# Design review: a minibinder against a DUF3806 domain protein

Target, a DUF3806 domain-containing protein from Ectothiorhodospiraceae: MEQKTIEFLAGQAHAEQVRITAELDAALRELDTEMSELAEVLRVEHIGPGVGMRDMQAEHVFRLAVRHHVWNVTEEGWGLKVCDGLPNGSLRPMWPIYGVARLRKQQLIQALPEFFVGLADAVRDAGKDETPAGRRVLSIAAAFA

Starting binder, 79 residues: SEEEREAAATTEARGAIKEILAMGGKESEMELLTQDYTILELKVAIRETEEAIKTANSKDLPILKNLLAFLRAKLAAAQ

This is the structural model for those sequences.
């Protein structure tokens, strides 16, 4: 993922309104690809903040997570996924970030700065911050700050 | 182009359908996710819901049928 793409996503994450465009969707696909590669190498879990409207009738809270995800009998792997659930309960992977509805894309993009702070902390806590993949995560996190 | 708009609407509809299934098919979530849909997006979402019904499991099928009825009503109101 090019530095320009990272800067574009970071700009969108800090924007008051996130507009879903073909350019933004392409950037989300690049993010998904690199985060899947980094997650497979690092094998460091991080479960991000919940997003969405708190509705007393709605019990679902969506969040980004980097972990070893299990979808079904034949699909599992390390990567960045949008998940449904609680961090200390059943956390069900749903989609890559580019595969959710635009309302969720807007909310999750605005949560990226906090997500990357937590991921960087998890990489440091695992003692992997001096590896090439760990340095890359820290560099991405710094761009979102 | 018209083809690009339809492809984007397809991607959006597939995302919304999956989120609605994950949320148990609540009508409030159907309204929230589709509140700004254009006529094109409604038509594409109806098509995508009809396709999903063809392969739905027993848990998803009643939810998708309710979603289809919701989308058809919303389209009729918009025309």
């Amino acid at each position: 993922m090019e530095q320009k793409t990272i800067e574009f996503l970071a700009g969108q994450a800090h924007a008051e309104q996130v507009r879903i465009t073909a350019e933004l969707d392409a950037a989300l696909r690049e993010l998904d690809t690199e985060m899947s590669e980094l997650a497979e190498v690092l094998r460091v879990e991080h479960i991000g903040p919940g997003v969405g409207m708190r509705d007393m009738q709605a019990e679902h809270v969506f969040r980004l997570a980097v972990r070893h995800h299990v979808w079904n009998v034949t699909e599992e792997g390390w990567g960045l996924k949008v998940c449904d659930g609680l961090p200390n309960g059943s956390l069900r992977p749903m989609w890559p970030i580019y595969g959710v509805a635009r309302l969720r894309k807007q909310q999750l993009i605005q949560a990226l700065p906090e997500f990357f702070v937590g991921l960087a902390d998890a990489v440091r806590d695992a003692g992997k911050d001096e590896t090439p993949a760990g340095r890359r995560v820290l560099s991405i996190a710094a761009a979102f700050a | 182009s018209e083809e690009e708009r339809e492809a984007a609407a397809t991607t959006e509809a597939r995302g919304a359908i999956k989120e609605i299934l994950a949320m148990g098919g609540k009508e409030s979530e159907m309204e929230l996710l589709t509140q700004d849909y254009t006529i094109l997006e409604l038509k594409v979402a109806i098509r995508e819901t009809e396709e999903a019904i063809k392969t739905a499991n027993s848990k998803d099928l009643p939810i998708l049928k309710n979603l289809l009825a919701f989308l058809r009503a919303k389209l009729a109101a918009a025309q």

The site centred on the target's Trp95, the loop from Tyr98 to Ala101, and the helix bearing Arg102, Leu103 and Arg104. The binder's first helix lay against that loop, while acidic side chains from across the binder met the target's arginines. All structures and binding outcomes described here were predicted by computation, and none came from an assay.

## The first helix and its surroundings

The first design combined the binder mutations p.Ala16Ile and p.Glu19Val. Ala16 had grazed target Ala101, while Glu19 had packed against target Trp95, Ala101 and Arg104, with a hydrogen bond to the Ala101 backbone and a salt bridge to Arg104. The pair underperformed the start by a wide margin in silico, and no reliable binding mode emerged. Lost polar bonds or crowding by isoleucine could have been responsible.

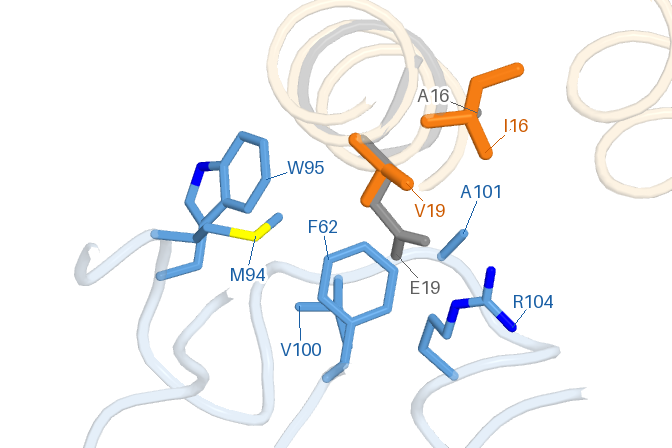
Binder p.Ala16Ile and p.Glu19Val overlaid on the earlier pose, with old side chains gray, new ones orange, and target residues including Trp95, Ala101 and Arg104 blue. Throughout, dashed lines are the polar contacts of just the one model drawn; a bond that most other predictions lack is treated as absent in the text.

Next, p.Glu19Gln removed the charge facing target Arg104, and p.Ala22His replaced a binder alanine that touched target Met94 and made a backbone hydrogen bond with Arg92. This design underperformed the start. Gln19 kept the bond to target Ala101 but lost the salt bridge, and His22 bonded to target Asp84 while resting against Met94 and Trp95. The histidine's contacts may not have made up for the missing charge.

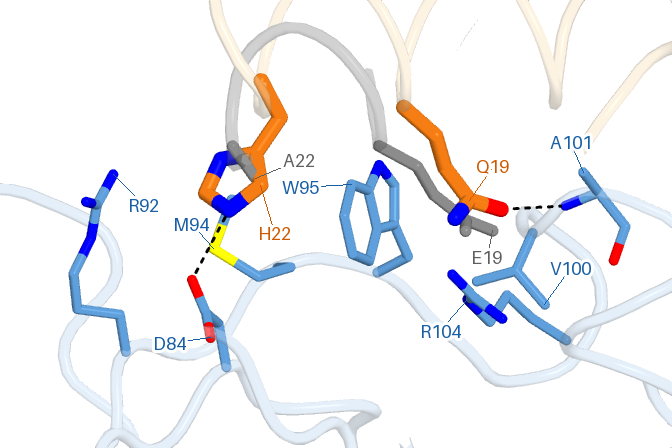
Binder p.Glu19Gln and p.Ala22His with target Asp84, Met94, Trp95 and Arg104.

The mutations p.Met23Ala and p.Leu32Ser shortened side chains that had rested on target His60 and Phe62, and on Met53 and Leu103, respectively. The result again underperformed the start. Ala23 had no lasting partner and Ser32 only brushed target Leu103, suggesting a cost from lost hydrophobic packing.

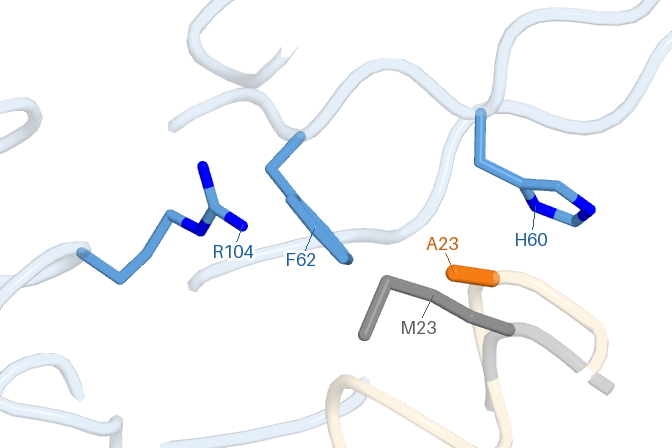
Binder p.Met23Ala with target His60, Phe62 and Arg104.

With p.Gly15Asn, the first helix gained a side chain where glycine had scarcely reached target Gly99, Val100 and Ala101. It outperformed the start in silico and became the running best. Asn15 lay against target Gly99 and Val100 and hydrogen-bonded to the Val100 backbone. Filling this space with a neutral side chain probably outweighed the packing lost at binder Lys18, Glu19 and Ala22.

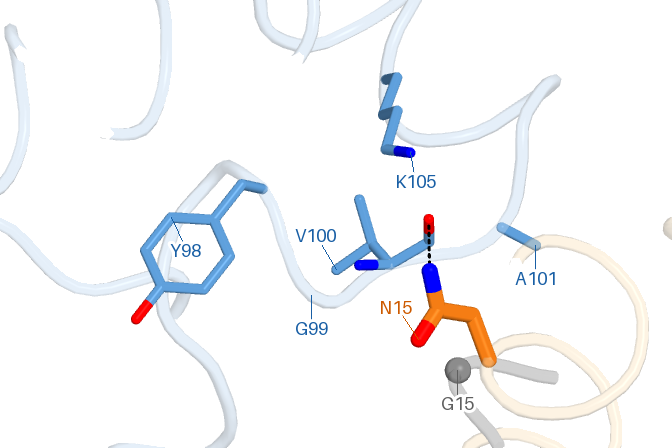
Binder p.Gly15Asn with target Gly99, Val100 and Ala101.

## Around target Arg102

On the Asn15 background, p.Glu12Asp shortened a residue that packed against target Ala101 and Arg102 and bonded to the Arg102 backbone. The design underperformed the running best. Asp12 retained the Arg102 contacts but no longer packed against Ala101, so glutamate's extra methylene appeared useful.

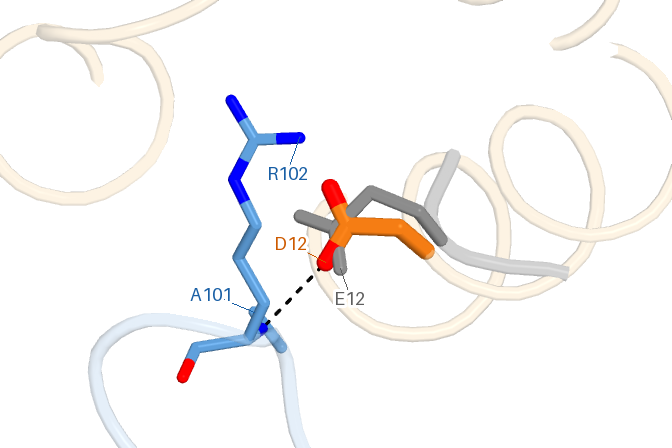
Binder p.Glu12Asp with target Ala101 and Arg102.

In the loop after the binder's second helix, p.Tyr37Phe took the hydroxyl from a residue in marginal contact with target Arg102. It underperformed severely in silico. Phe37 touched the arginine just as lightly, and the contacts did not explain the drop.

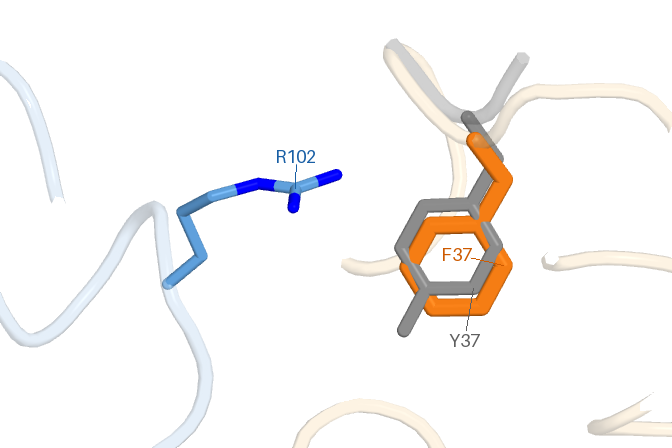
Binder p.Tyr37Phe with target Arg102.

Another design paired p.Ala16Gly, beside target Ala101, with p.Asp36Gly, at a loop residue salt-bridged to target Arg102. Together they underperformed the running best. The bridge disappeared and Gly16 made no stable contact. The lost charge pair may have mattered, as may the flexibility that glycine adds.

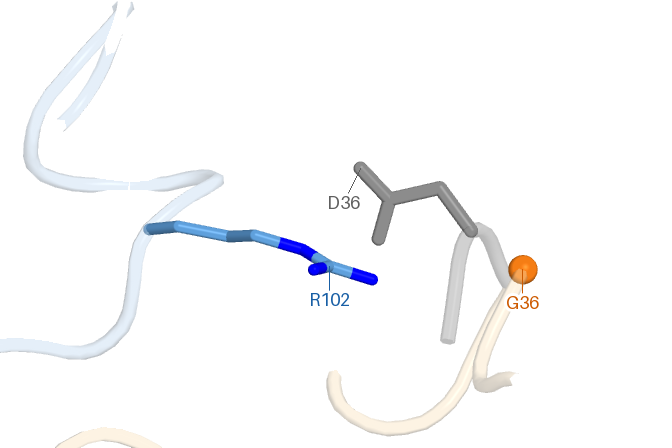
Binder p.Asp36Gly with target Arg102.

## The target loop and neighbouring arginines

The mutation p.Glu19Ala removed the side chain engaging target Trp95, Ala101 and Arg104, while p.Ser28Gln changed a second-helix residue with no regular target partner. This combination greatly underperformed, and the binder could not be placed with confidence. Losing Glu19 was the likelier cause, although the mutations were not separated.

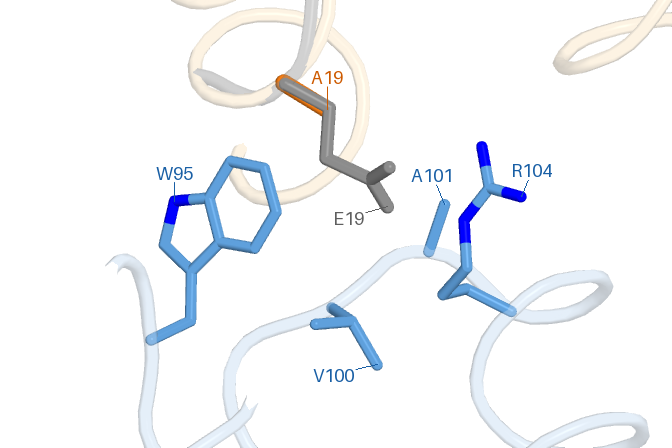
Binder p.Glu19Ala overlaid on the earlier pose, with target Trp95, Ala101 and Arg104.

Combining p.Glu12Asp with p.Asp36Glu shortened the acid bonded to the backbone of target Arg102 and lengthened one paired with its side chain. In silico, the design underperformed the running best. Asp12 again lost its packing against target Ala101, and Glu36 formed no salt bridge. With charge unchanged, side-chain reach seemed to matter.

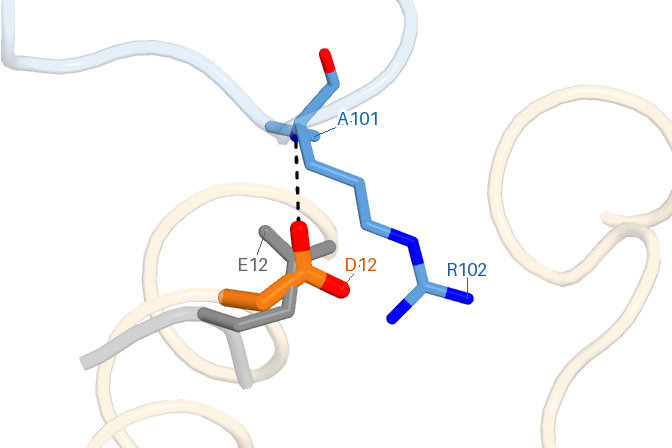
Binder p.Glu12Asp with target Ala101 and Arg102.

The single mutation p.Asn15Glu put an acid where asparagine had contacted target Gly99 and Val100. It underperformed by a large margin. Glu15 packed against target Gly99, Val100 and Ala101, and binder Lys18 and Glu19 gained contacts, but the bond to the Val100 backbone was gone. A negative charge was plausibly costly to bury against this loop.

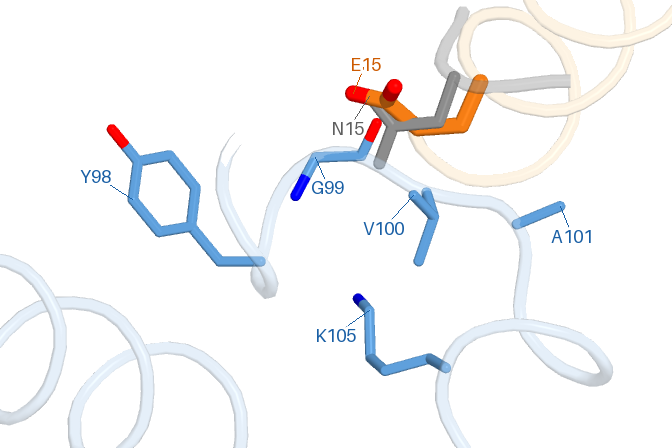
Binder p.Asn15Glu with target Gly99, Val100, Ala101 and Lys105.

Hydrophobic residues came in with p.Asn15Phe and p.Glu19Leu, replacing the partners of the target's Val100 backbone and of its Ala101 backbone and Arg104, respectively. The design heavily underperformed the running best and yielded no dependable complex. Leucine could not supply the polar bonds of Glu19, a possible cause that this pair alone could not establish.

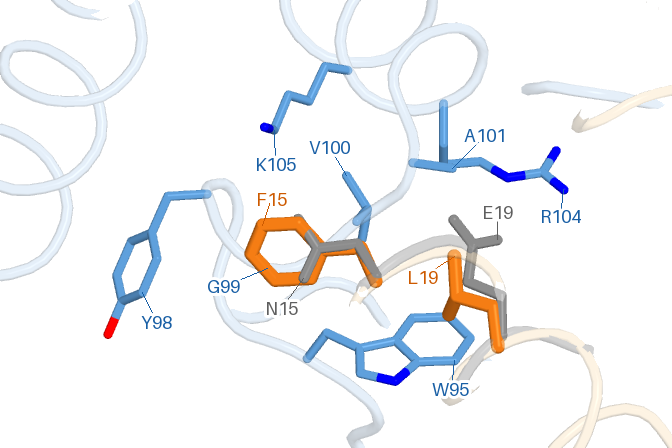
Binder p.Asn15Phe and p.Glu19Leu overlaid on the earlier pose, with target Trp95, Val100, Ala101 and Arg104.

In the third helix, p.Glu41Asp shortened an acid salt-bridged to target Arg102, and p.Ala52Gln altered a residue without a steady target contact. The pair outperformed the running best in silico, and both mutations were carried forward. Asp41 kept the bridge, while Gln52 stayed out of contact. Elsewhere, binder Lys18 gained packing against target Trp95 and a bond to the Gly99 backbone, and binder Asp36 met target Leu103. The binder may have settled more favourably, but neither mutation could be credited alone.

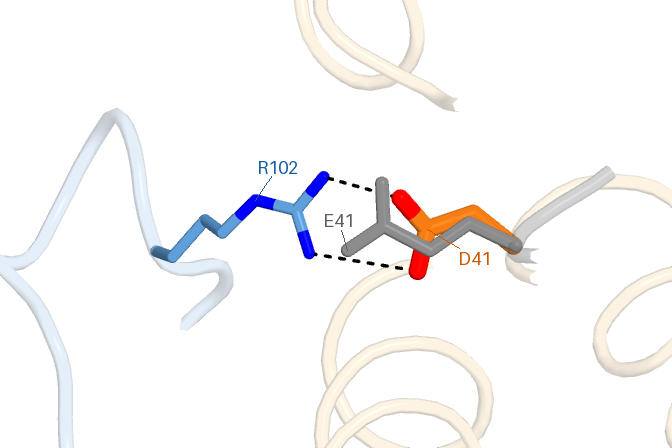
Binder p.Glu41Asp with target Arg102.

The next design carried p.Glu19Ser and p.Leu33Glu. Glu19 had been contacting target Trp95, Val100, Ala101 and Arg104, and Leu33 had rested on target Ala101. It underperformed the new running best. Glu33 took up a salt bridge to target Arg104, but Ser19 kept only Trp95, and hydrogen bonds from binder Lys18 and Asp36 were lost. Pairing the arginine from elsewhere apparently did not replace everything Glu19 did.

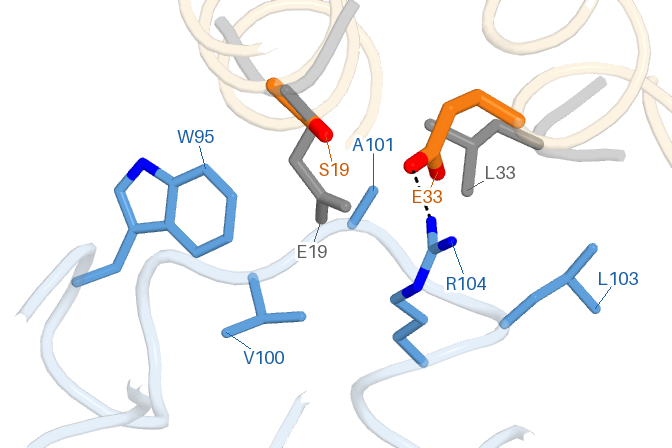
Binder p.Glu19Ser and p.Leu33Glu with target Trp95, Ala101, Leu103 and Arg104.

The mutation p.Asn15Phe returned opposite target Gly99 and Val100, now with p.Lys26Val at a loop residue salt-bridged to target Asp55 and Glu59. This design roughly matched the running best in silico and was not adopted. Phe15 preserved the packing without the hydrogen bond, and Val26 merely skimmed target Asp55. Unless the effects cancelled, neither that bond nor those bridges were essential, which pointed to p.Glu19Leu as the problem in the earlier Phe15 design.

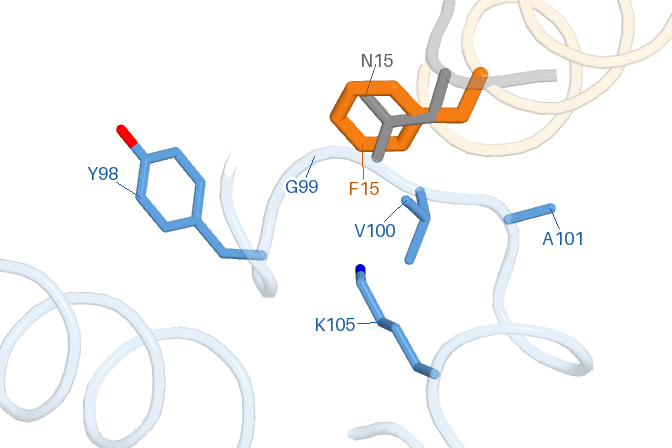
Binder p.Asn15Phe with target Tyr98, Gly99 and Val100.

## The edges of the interface

In the first helix, p.Ala8Met enlarged a residue with no persistent target contact, while in the second, p.Leu32Ala trimmed one lying against target Met53. The design outperformed the running best and replaced it. Met8 reached target Ile20, Thr21 and Ala22. Ala32 only grazed target Leu103, where binder Leu33 gained packing as Gln35 and Asp36 lost it. Methionine's added nonpolar contact was a plausible source of the gain, though its effect was not isolated.

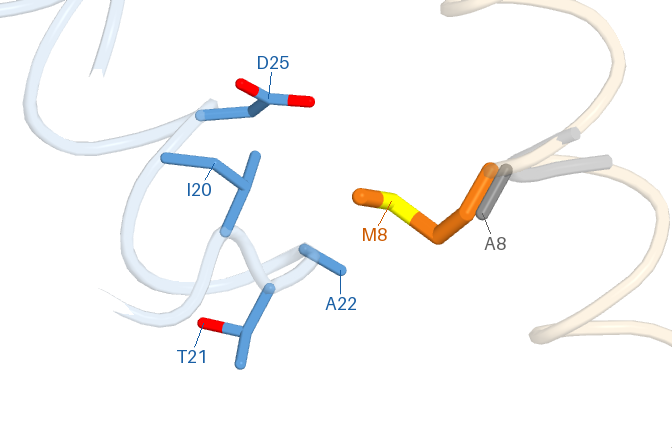
Binder p.Ala8Met with target Ile20, Thr21, Ala22 and Asp25.

The mutations p.Glu4Tyr and p.Gln35Leu changed residues that lightly touched target Ala22 and Leu103, respectively. In silico, the pair underperformed sharply. No trustworthy binding mode was found, and the faint original contacts offered no explanation.

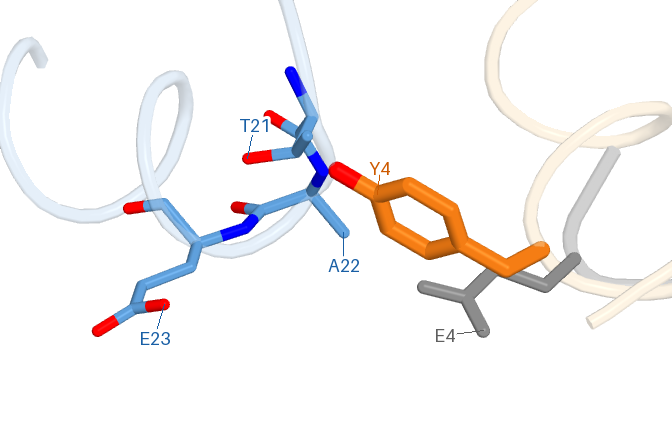
Binder p.Glu4Tyr overlaid on the earlier pose, with target Thr21, Ala22 and Glu23.

## The whole interface

The best design overall carried p.Ala8Met, p.Gly15Asn, p.Leu32Ala, p.Glu41Asp and p.Ala52Gln. It far outperformed the start in silico, and its interface was confidently predicted.

Its sequence was: SEEEREAMATTEARNAIKEILAMGGKESEMEALTQDYTILDLKVAIRETEEQIKTANSKDLPILKNLLAFLRAKLAAAQ

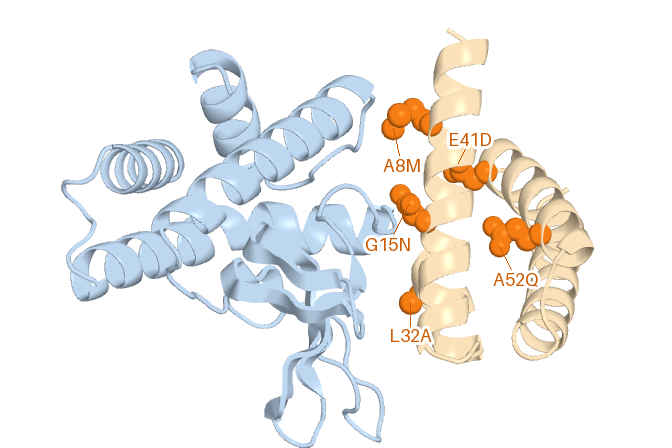
The final complex, with the target pale blue, the binder pale orange, and side chains that differ from the start as orange spheres.

The predictions favoured a first helix fitted closely to the target loop. Glutamate suited binder position 19, joining target Trp95, the Ala101 backbone and Arg104. Every design replacing it underperformed, although each also carried another mutation. Binder position 12 favoured glutamate over aspartate. Position 15 favoured a neutral side chain able to pack against target Gly99 and Val100: asparagine improved on glycine, phenylalanine appeared tolerable, and glutamate was strongly disfavoured.

Around target Arg102, the predictions favoured binder Tyr37, aspartate at position 36 and an acid at 41, with aspartate there in the best design. Evidence from paired mutations also supported long nonpolar side chains at binder position 23, against target His60 and Phe62, and at position 8, against target Ile20 to Ala22. The models argued against removing the hydroxyl of binder Tyr37, treating aspartate and glutamate as interchangeable, or assuming that lightly contacting positions such as 4 and 35 were free to change.